Engineer: The target is the Thermoprotei minichromosome maintenance protein MCM C-terminal domain-containing protein: MARRYETVLRCIANGSNSWGRVLRCLEDEEGSTISSSVLHNIITNLEKLSIIKDYEFLDPIYREASKRLKG

The starting antibody Fv, numbered sequentially along each chain, is: VH: EVQLVQSGAEVKKPGESLKISCKGSGYSFTKLFIGWVRQMPGKGLEWMGIIQIGDSATRYSPSFQGQVTISADKSITTAYLQWSSLKASDTAMYYCARNDREANSPLAHWGQGTLVTVSS VL: DIVMTQTPLSSPVTLGQPASISCRSSQSVVDDDGENYLYWLQQRPGQPPRLLIYEASKRFSGVPDRFSGSGAGTDFTLKISRVEAEDVGVYYCMQGLQEPFTFGGGTKVEIK

Predicted structure:
């Protein structure tokens, strides 16, 4: 899984529950601005893979594992 | 299909305020991103900024930061573009556009445009 | 800002013949994960823009198969295999990898 996807998953797992909160979390972790379309693609792809829906993990085991992801 | 309907054309004088609207359907509107795009007469397209409807998170092009306000009222499924003090150089066509729900594409569905004319 | 440069500025085409539009970006519009943020829009006379192609090569819903996109990195092409009267208009490339999103200057397709 790409480094940016892992950061997004960690942000969501630790309580970022909206697009704007995830964006702030991701930008803080990367130290740079992230385009709205880039984050939207990541969220959309994670939903297509059935990992999340509406900023919630579908599987609580994945949520716990995601808290431990490191870049 | 969610369609975006923009408010009607405006004729204004310099210094006046203006708020134009972009109305969508209520179904799934809060998951959408609405972007605003300017097209000056006879010119190309310029991205002004974007709003995530559900949490009101906004991003502005640096060229428009502080010049306009982008906002939304999700209870009436409407996004807004607003000027506190119009200039003649604000004369343009203004489009709103939303992302597609399935394709990973911003600005996939466009409103009909709102012509704003600012003249003394 | 990523600068998008389109050529030609105008493309007069005989009805039924192909058209090809080039878009070059000042830096890559593909991210580290290989995702492509290059889009093509069509603006018919008097109408709002319309999405044709996303991710450089994927046709948007309802777009005829005579439109195709190709390219990678910084060099992209939109092709219309057989131009029809309804294809008259201005075509724009756009990138969404970095904010601000930026557009090419446009290519006018017209029937000669």
């Amino acid at each position: 899984m790409a480094r940016r996807y892992e950061t997004v998953l960690r942000c969501i797992a630790n309580g970022s529950n909206s697009w704007g909160r995830v964006l702030r979390c991701l930008e803080d972790e990367e130290g740079s601005t992230i385009s709205s379309s880039v984050l939207h693609n990541i969220i959309t792809n994670l939903e297509k893979l059935s990992i999340i829906k509406d900023y919630e993990f579908l599987d609580p085991i994945y949520r716990e594992a995601s808290k431990r992801l490191k870049g | 299909e969610v369609q975006l309907v923009q408010s009607g054309a405006e004729v204004k004088k310099p210094g006046e305020s203006l708020k134009i609207s972009c109305k969508g359907s209520g179904y799934s509107f809060t998951k959408l991103f609405i972007g605003w795009v300017r097209q000056m007469p006879g010119k190309g397209l310029e991205w002004m900024g974007i709003i995530q409807i559900g949490d009101s998170a906004t991003r502005y092009s640096p060229s428009f930061q502080g010049q306009v306000t982008i906002s939304a009222d999700k209870s009436i499924t409407t996004a807004y573009l607003q000027w506190s003090s119009l200039k003649a150089s604000d004369t343009a066509m203004y489009y709103c556009a939303r992302n597609d729900r399935e394709a990973n594409s911003p600005l996939a569905h466009w409103g009909q445009g709102t012509l704003v004319t600012v003249s003394s | 800002d990523i600068v998008m440069t389109q050529t030609p500025l105008s493309s007069p085409v005989t009805l039924g013949q192909p058209a090809s539009i080039s878009c070059r970006s000042s830096q890559s519009v593909v991210d580290d994960d290989g995702e492509n943020y290059l889009y093509w829009l069509q603006q018919r006379p008097g109408q709002p823009p319309r999405l044709l192609i996303y991710e450089a090569s994927k046709r948007f819903s309802g777009v005829p198969d005579r439109f195709s996109g190709s390219g990678a990195g910084t060099d992209f092409t939109l092709k219309i295999s057989r131009v029809e009267a309804e294809d008259v208009g201005v075509y724009y490339c756009m990138q969404g990898l970095q904010e601000p999103f930026t557009f090419g200057g446009g290519t006018k397709v017209e029937i000669k």

Analyst: Every structure here, and every gain, loss or tie, is computed rather than measured.

Engineer: The first step makes heavy-chain R to Y at position 101 and E to W at position 102. R101 has no stable contact; E102's backbone hydrogen-bonds to target K48. Is the pair favourable or unfavourable?

Analyst: Favourable, as predicted, and it becomes the baseline. Y101 lies against target H40, T44 and E47, hydrogen-bonding to E47. W102 keeps the backbone bond and rests on E47 and K48. The rings probably cover this helix better, though neither earns separate credit.

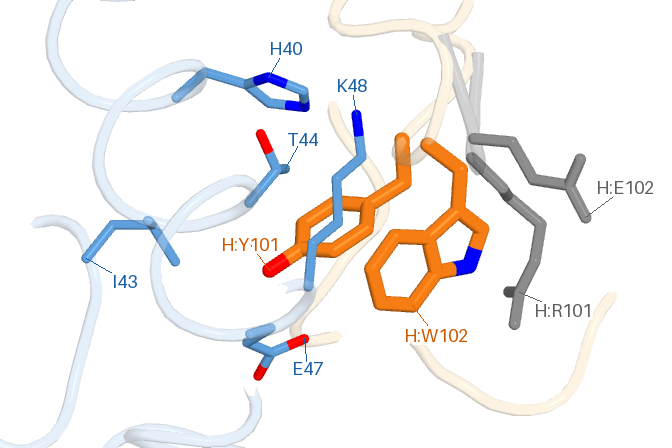
Heavy-chain R to Y at position 101 and E to W at position 102, old side chains gray and new orange, with target H40, T44, E47 and K48 in blue. Here and below, any dashes link polar atoms that lie close in one sampled model; only those that persist from model to model count as bonds in the text.

Engineer: Next come heavy-chain R to S at position 59 and N to L at position 104. R59 touches target L23, salt-bridges E27 and bonds to I34's backbone; N104 hydrogen-bonds to target N41, T44 and N45. Is binding diminished?

Analyst: Yes, predicted binding is diminished. S59 loses contact, and L104 touches N41 and T44 without hydrogen bonds. Either loss of polar partners could explain it.

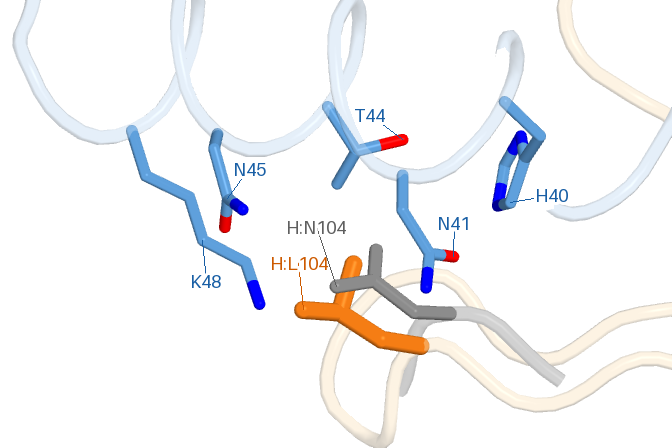
Heavy-chain N to L at position 104, with target N41, T44 and N45.

Engineer: Light-chain D33 touches target M1 and bonds to its backbone. Does D to V at position 33 compromise binding?

Analyst: No, it matches the baseline in prediction and isn't kept. V33 meets target Y5 instead, suggesting the M1 bond is replaceable.

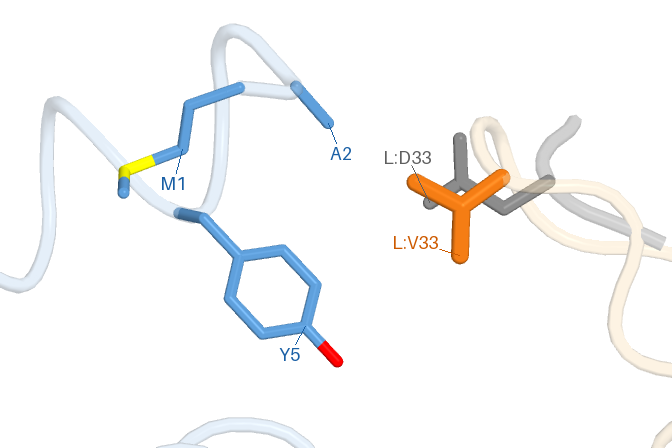
Light-chain D to V at position 33, with target M1, A2 and Y5.

Engineer: Heavy-chain A57 touches target W19, while N104 bonds to target N41, T44 and N45. Could A to L at position 57 with N to R at position 104 boost binding?

Analyst: No, it is expected to reduce binding. L57 adds target L23, but heavy-chain D55 loses target S18. R104 keeps the N45 bond yet sits near target K48, where like charges may repel.

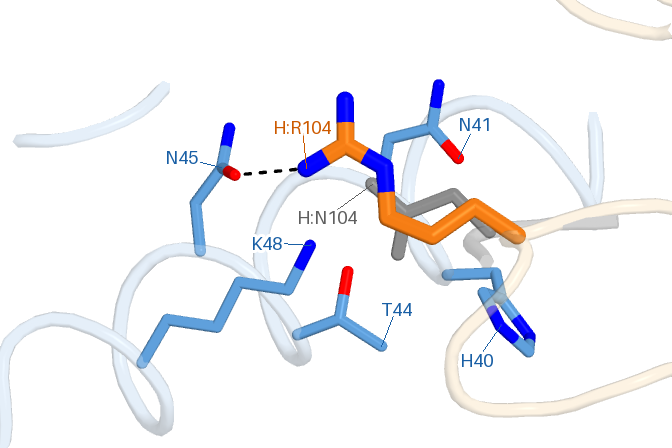
Heavy-chain N to R at position 104, with target N41, N45 and K48.

Engineer: Take heavy-chain F to W at position 33 and light-chain E to D at position 99. F33 contacts target W19 and H40; E99 touches target S35 and hydrogen-bonds to S36. Does this variant bind more tightly?

Analyst: Yes, more tightly in the model, so both carry forward. Their partners are unchanged. A broader ring or shorter acid may fit better, but the contacts don't settle it.

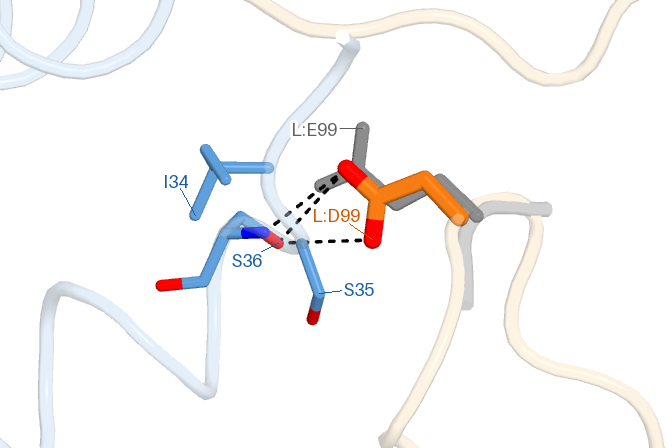
Light-chain E to D at position 99, with target I34, S35 and S36.

Engineer: Now heavy-chain Q to E at position 52 and light-chain G to A at position 96. Q52 rests on target W19; G96's backbone bonds to target S35. Favourable or unfavourable?

Analyst: Computed as unfavourable. Both contacts persist, but heavy-chain T30 loses its bond to target D54, and heavy-chain K31 and Y101 lose theirs to target E47. Placing a charge against W19 may be costly.

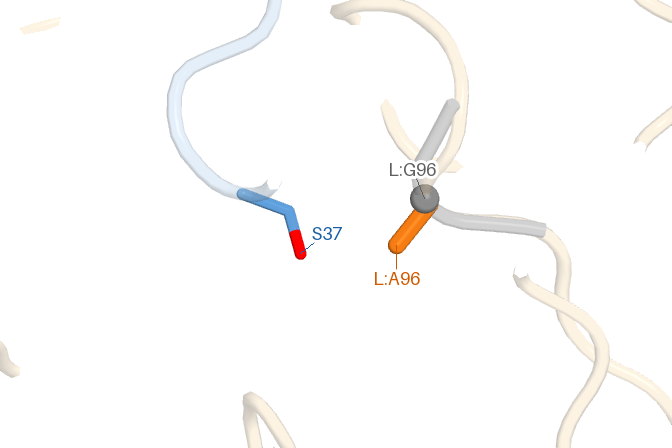
Light-chain G to A at position 96, with target S37.

Engineer: Heavy-chain N104 bonds to target T44 and N45; light-chain E35 grazes target Y5, N41 and N45. Is binding diminished by N to H at position 104 with E to Q at position 35?

Analyst: Yes, predicted binding falls sharply. H104 hydrogen-bonds to target N41, N45 and K48, and Q35 to N41, so the new contacts don't explain the drop.

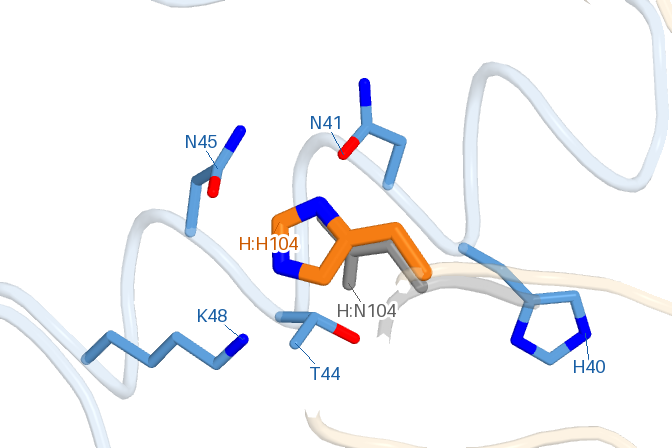
Heavy-chain N to H at position 104, with target N41, N45 and K48.

Engineer: Heavy-chain N99 hydrogen-bonds to target H40; light-chain Y37 lies against target S37 and V38. Do N to L at position 99 and Y to L at position 37 compromise binding?

Analyst: Yes, severely, by the prediction. Both leucines only skim the target, and heavy-chain N104 loses its bond to target N45. Leucine apparently can't replace the amide, the ring, or both.

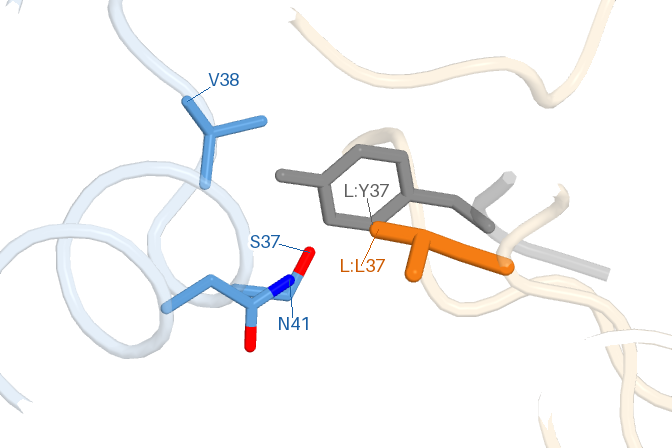
Light-chain Y to L at position 37, with target S37, V38 and N41.

Engineer: Light-chain E35 still only brushes target Y5, N41 and N45. Could E to I at position 35 boost binding?

Analyst: No, modelled binding weakens. I35 hardly reaches N41, and although bonds appear elsewhere, a hydrophobic side chain may suit this polar patch poorly.

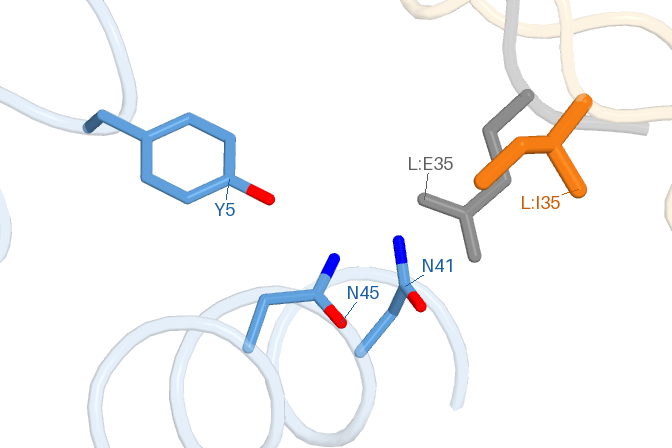
Light-chain E to I at position 35, with target Y5, N41 and N45.

Engineer: Consider heavy-chain Q to V at position 52 and Y to T at position 101. Q52 contacts target W19; Y101 touches target T44 and bonds to E47. Is binding tighter?

Analyst: No, it is predicted to be far weaker. V52 still meets W19, whereas T101 scarcely reaches T44 and lacks the E47 bond. Losing the ring plausibly matters, though V52 may contribute.

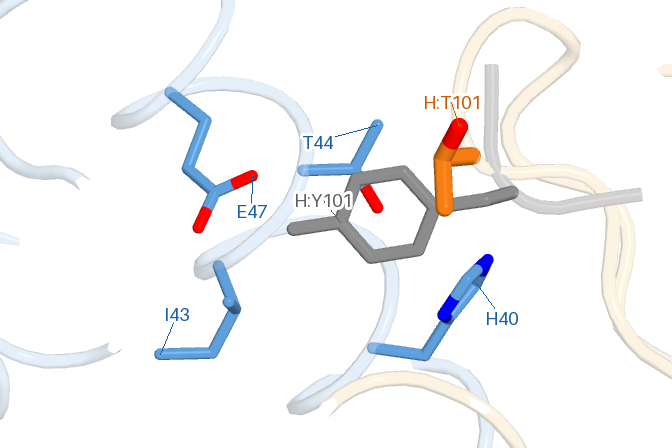
Heavy-chain Y to T at position 101, with target T44 and E47.

Engineer: Heavy-chain P106 makes only glancing contact with target S37. Is P to L at position 106 favourable or unfavourable?

Analyst: Favourable in the model, making it the new baseline. L106 nestles against target S36, S37 and H40, probably filling space that proline leaves open. Heavy-chain Y101 trades its bond to target E47 for contact with K48.

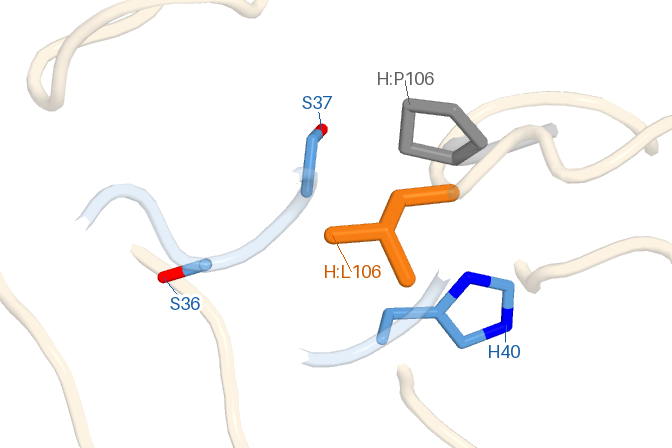
Heavy-chain P to L at position 106, with target S36, S37 and H40.

Engineer: Light-chain D32 grazes target M1, and light-chain G34 has no lasting contact. Is binding diminished by D to F at position 32 with G to N at position 34?

Analyst: No, computed binding is about level, and the baseline stays. F32 leans on target R4 while N34 remains unengaged, suggesting this edge contributes little.

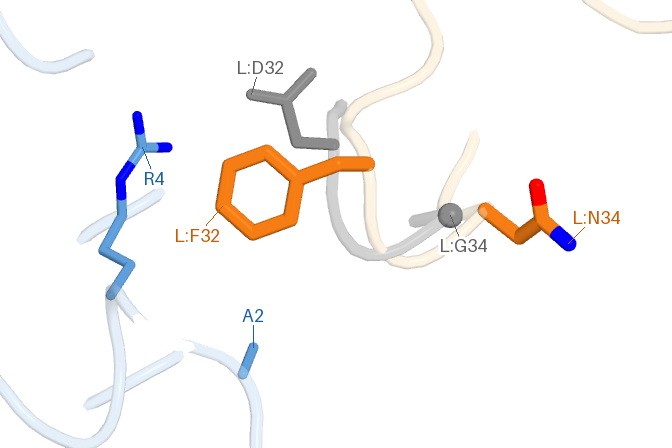
Light-chain D to F at position 32 and G to N at position 34, with target A2 and R4.

Engineer: Heavy-chain W102 rests on target K48 and bonds to it through its own backbone. Does W to H at position 102 compromise binding?

Analyst: No, the prediction matches the baseline, which keeps W102. H102 retains only the backbone bond, so the large ring seems dispensable.

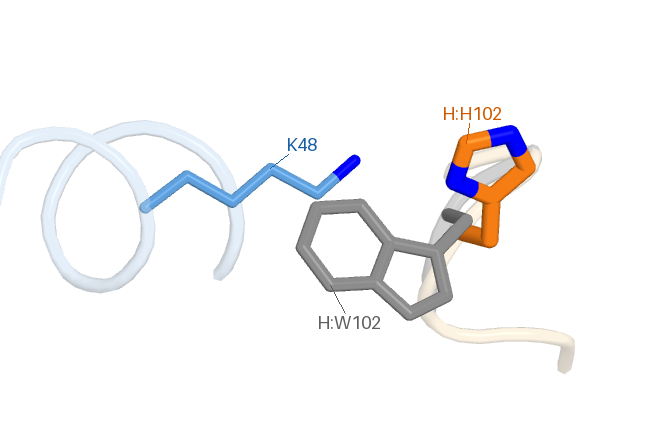
Heavy-chain W to H at position 102, with target K48.

Engineer: Heavy-chain N104 now bonds to target N41, N45 and K48; heavy-chain L106 contacts target S36, S37 and H40. Could N to D at position 104 with L to P at position 106 boost binding?

Analyst: No, a large reduction is expected. The complex can't be placed reliably, so its contacts are unknown. Undoing the helpful leucine probably contributes.

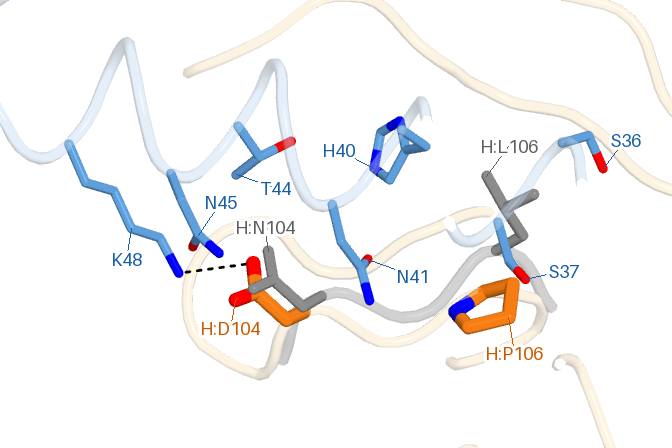
Heavy-chain N to D at position 104 and L to P at position 106, with target S37, H40, N41 and K48.

Engineer: Heavy-chain D55 hydrogen-bonds to target S18 and the backbone of W19 and G20. Does D to M at position 55 give tighter binding?

Analyst: No, modelled binding is much weaker. M55 touches target S18 and Y55 but makes none of those bonds. Aspartate likely caps the exposed backbone amides where the helix begins, which methionine cannot match.

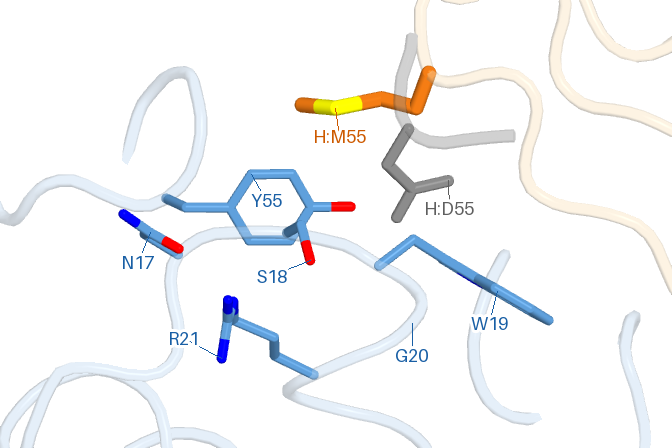
Heavy-chain D to M at position 55, with target S18, W19, G20 and Y55.

Engineer: Which design ranks best overall?

Analyst: The one carrying heavy-chain W33, Y101, W102 and L106 with light-chain D99, predicted to bind far better than the start: VH: EVQLVQSGAEVKKPGESLKISCKGSGYSFTKLWIGWVRQMPGKGLEWMGIIQIGDSATRYSPSFQGQVTISADKSITTAYLQWSSLKASDTAMYYCARNDYWANSLLAHWGQGTLVTVSS VL: DIVMTQTPLSSPVTLGQPASISCRSSQSVVDDDGENYLYWLQQRPGQPPRLLIYEASKRFSGVPDRFSGSGAGTDFTLKISRVEAEDVGVYYCMQGLQDPFTFGGGTKVEIK

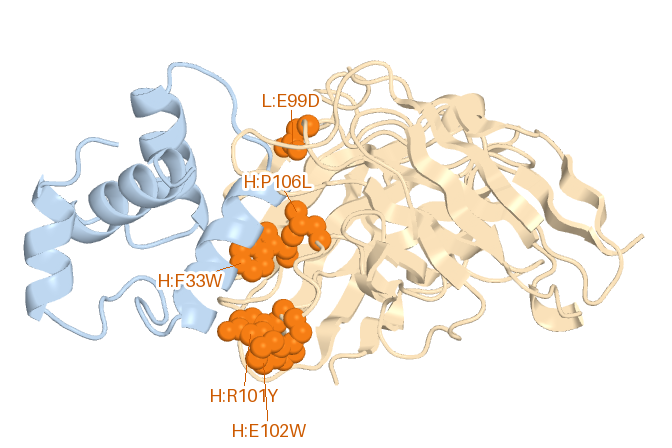
The final complex, target pale blue and binder pale orange, with side chains that differ from the start as orange spheres.

Engineer: What does this target want from a binder?

Analyst: Along the target helix from S36 to K48, the predictions favour heavy-chain leucine at 106 and, from paired edits, aromatic rings at 33 and 101, while 102 accepts tryptophan or histidine. They favour keeping the heavy-chain polar anchors: most clearly D55 at the start of target W19's helix, and probably R59, N99 and N104. On the light chain, they favour Y37 against target S37 and V38, and an acid at 99 beside target S36.

They argue against swapping polar anchors or light-chain E35 for hydrophobic residues. Replacing heavy-chain N104 also looks risky, although every such variant carries a second edit.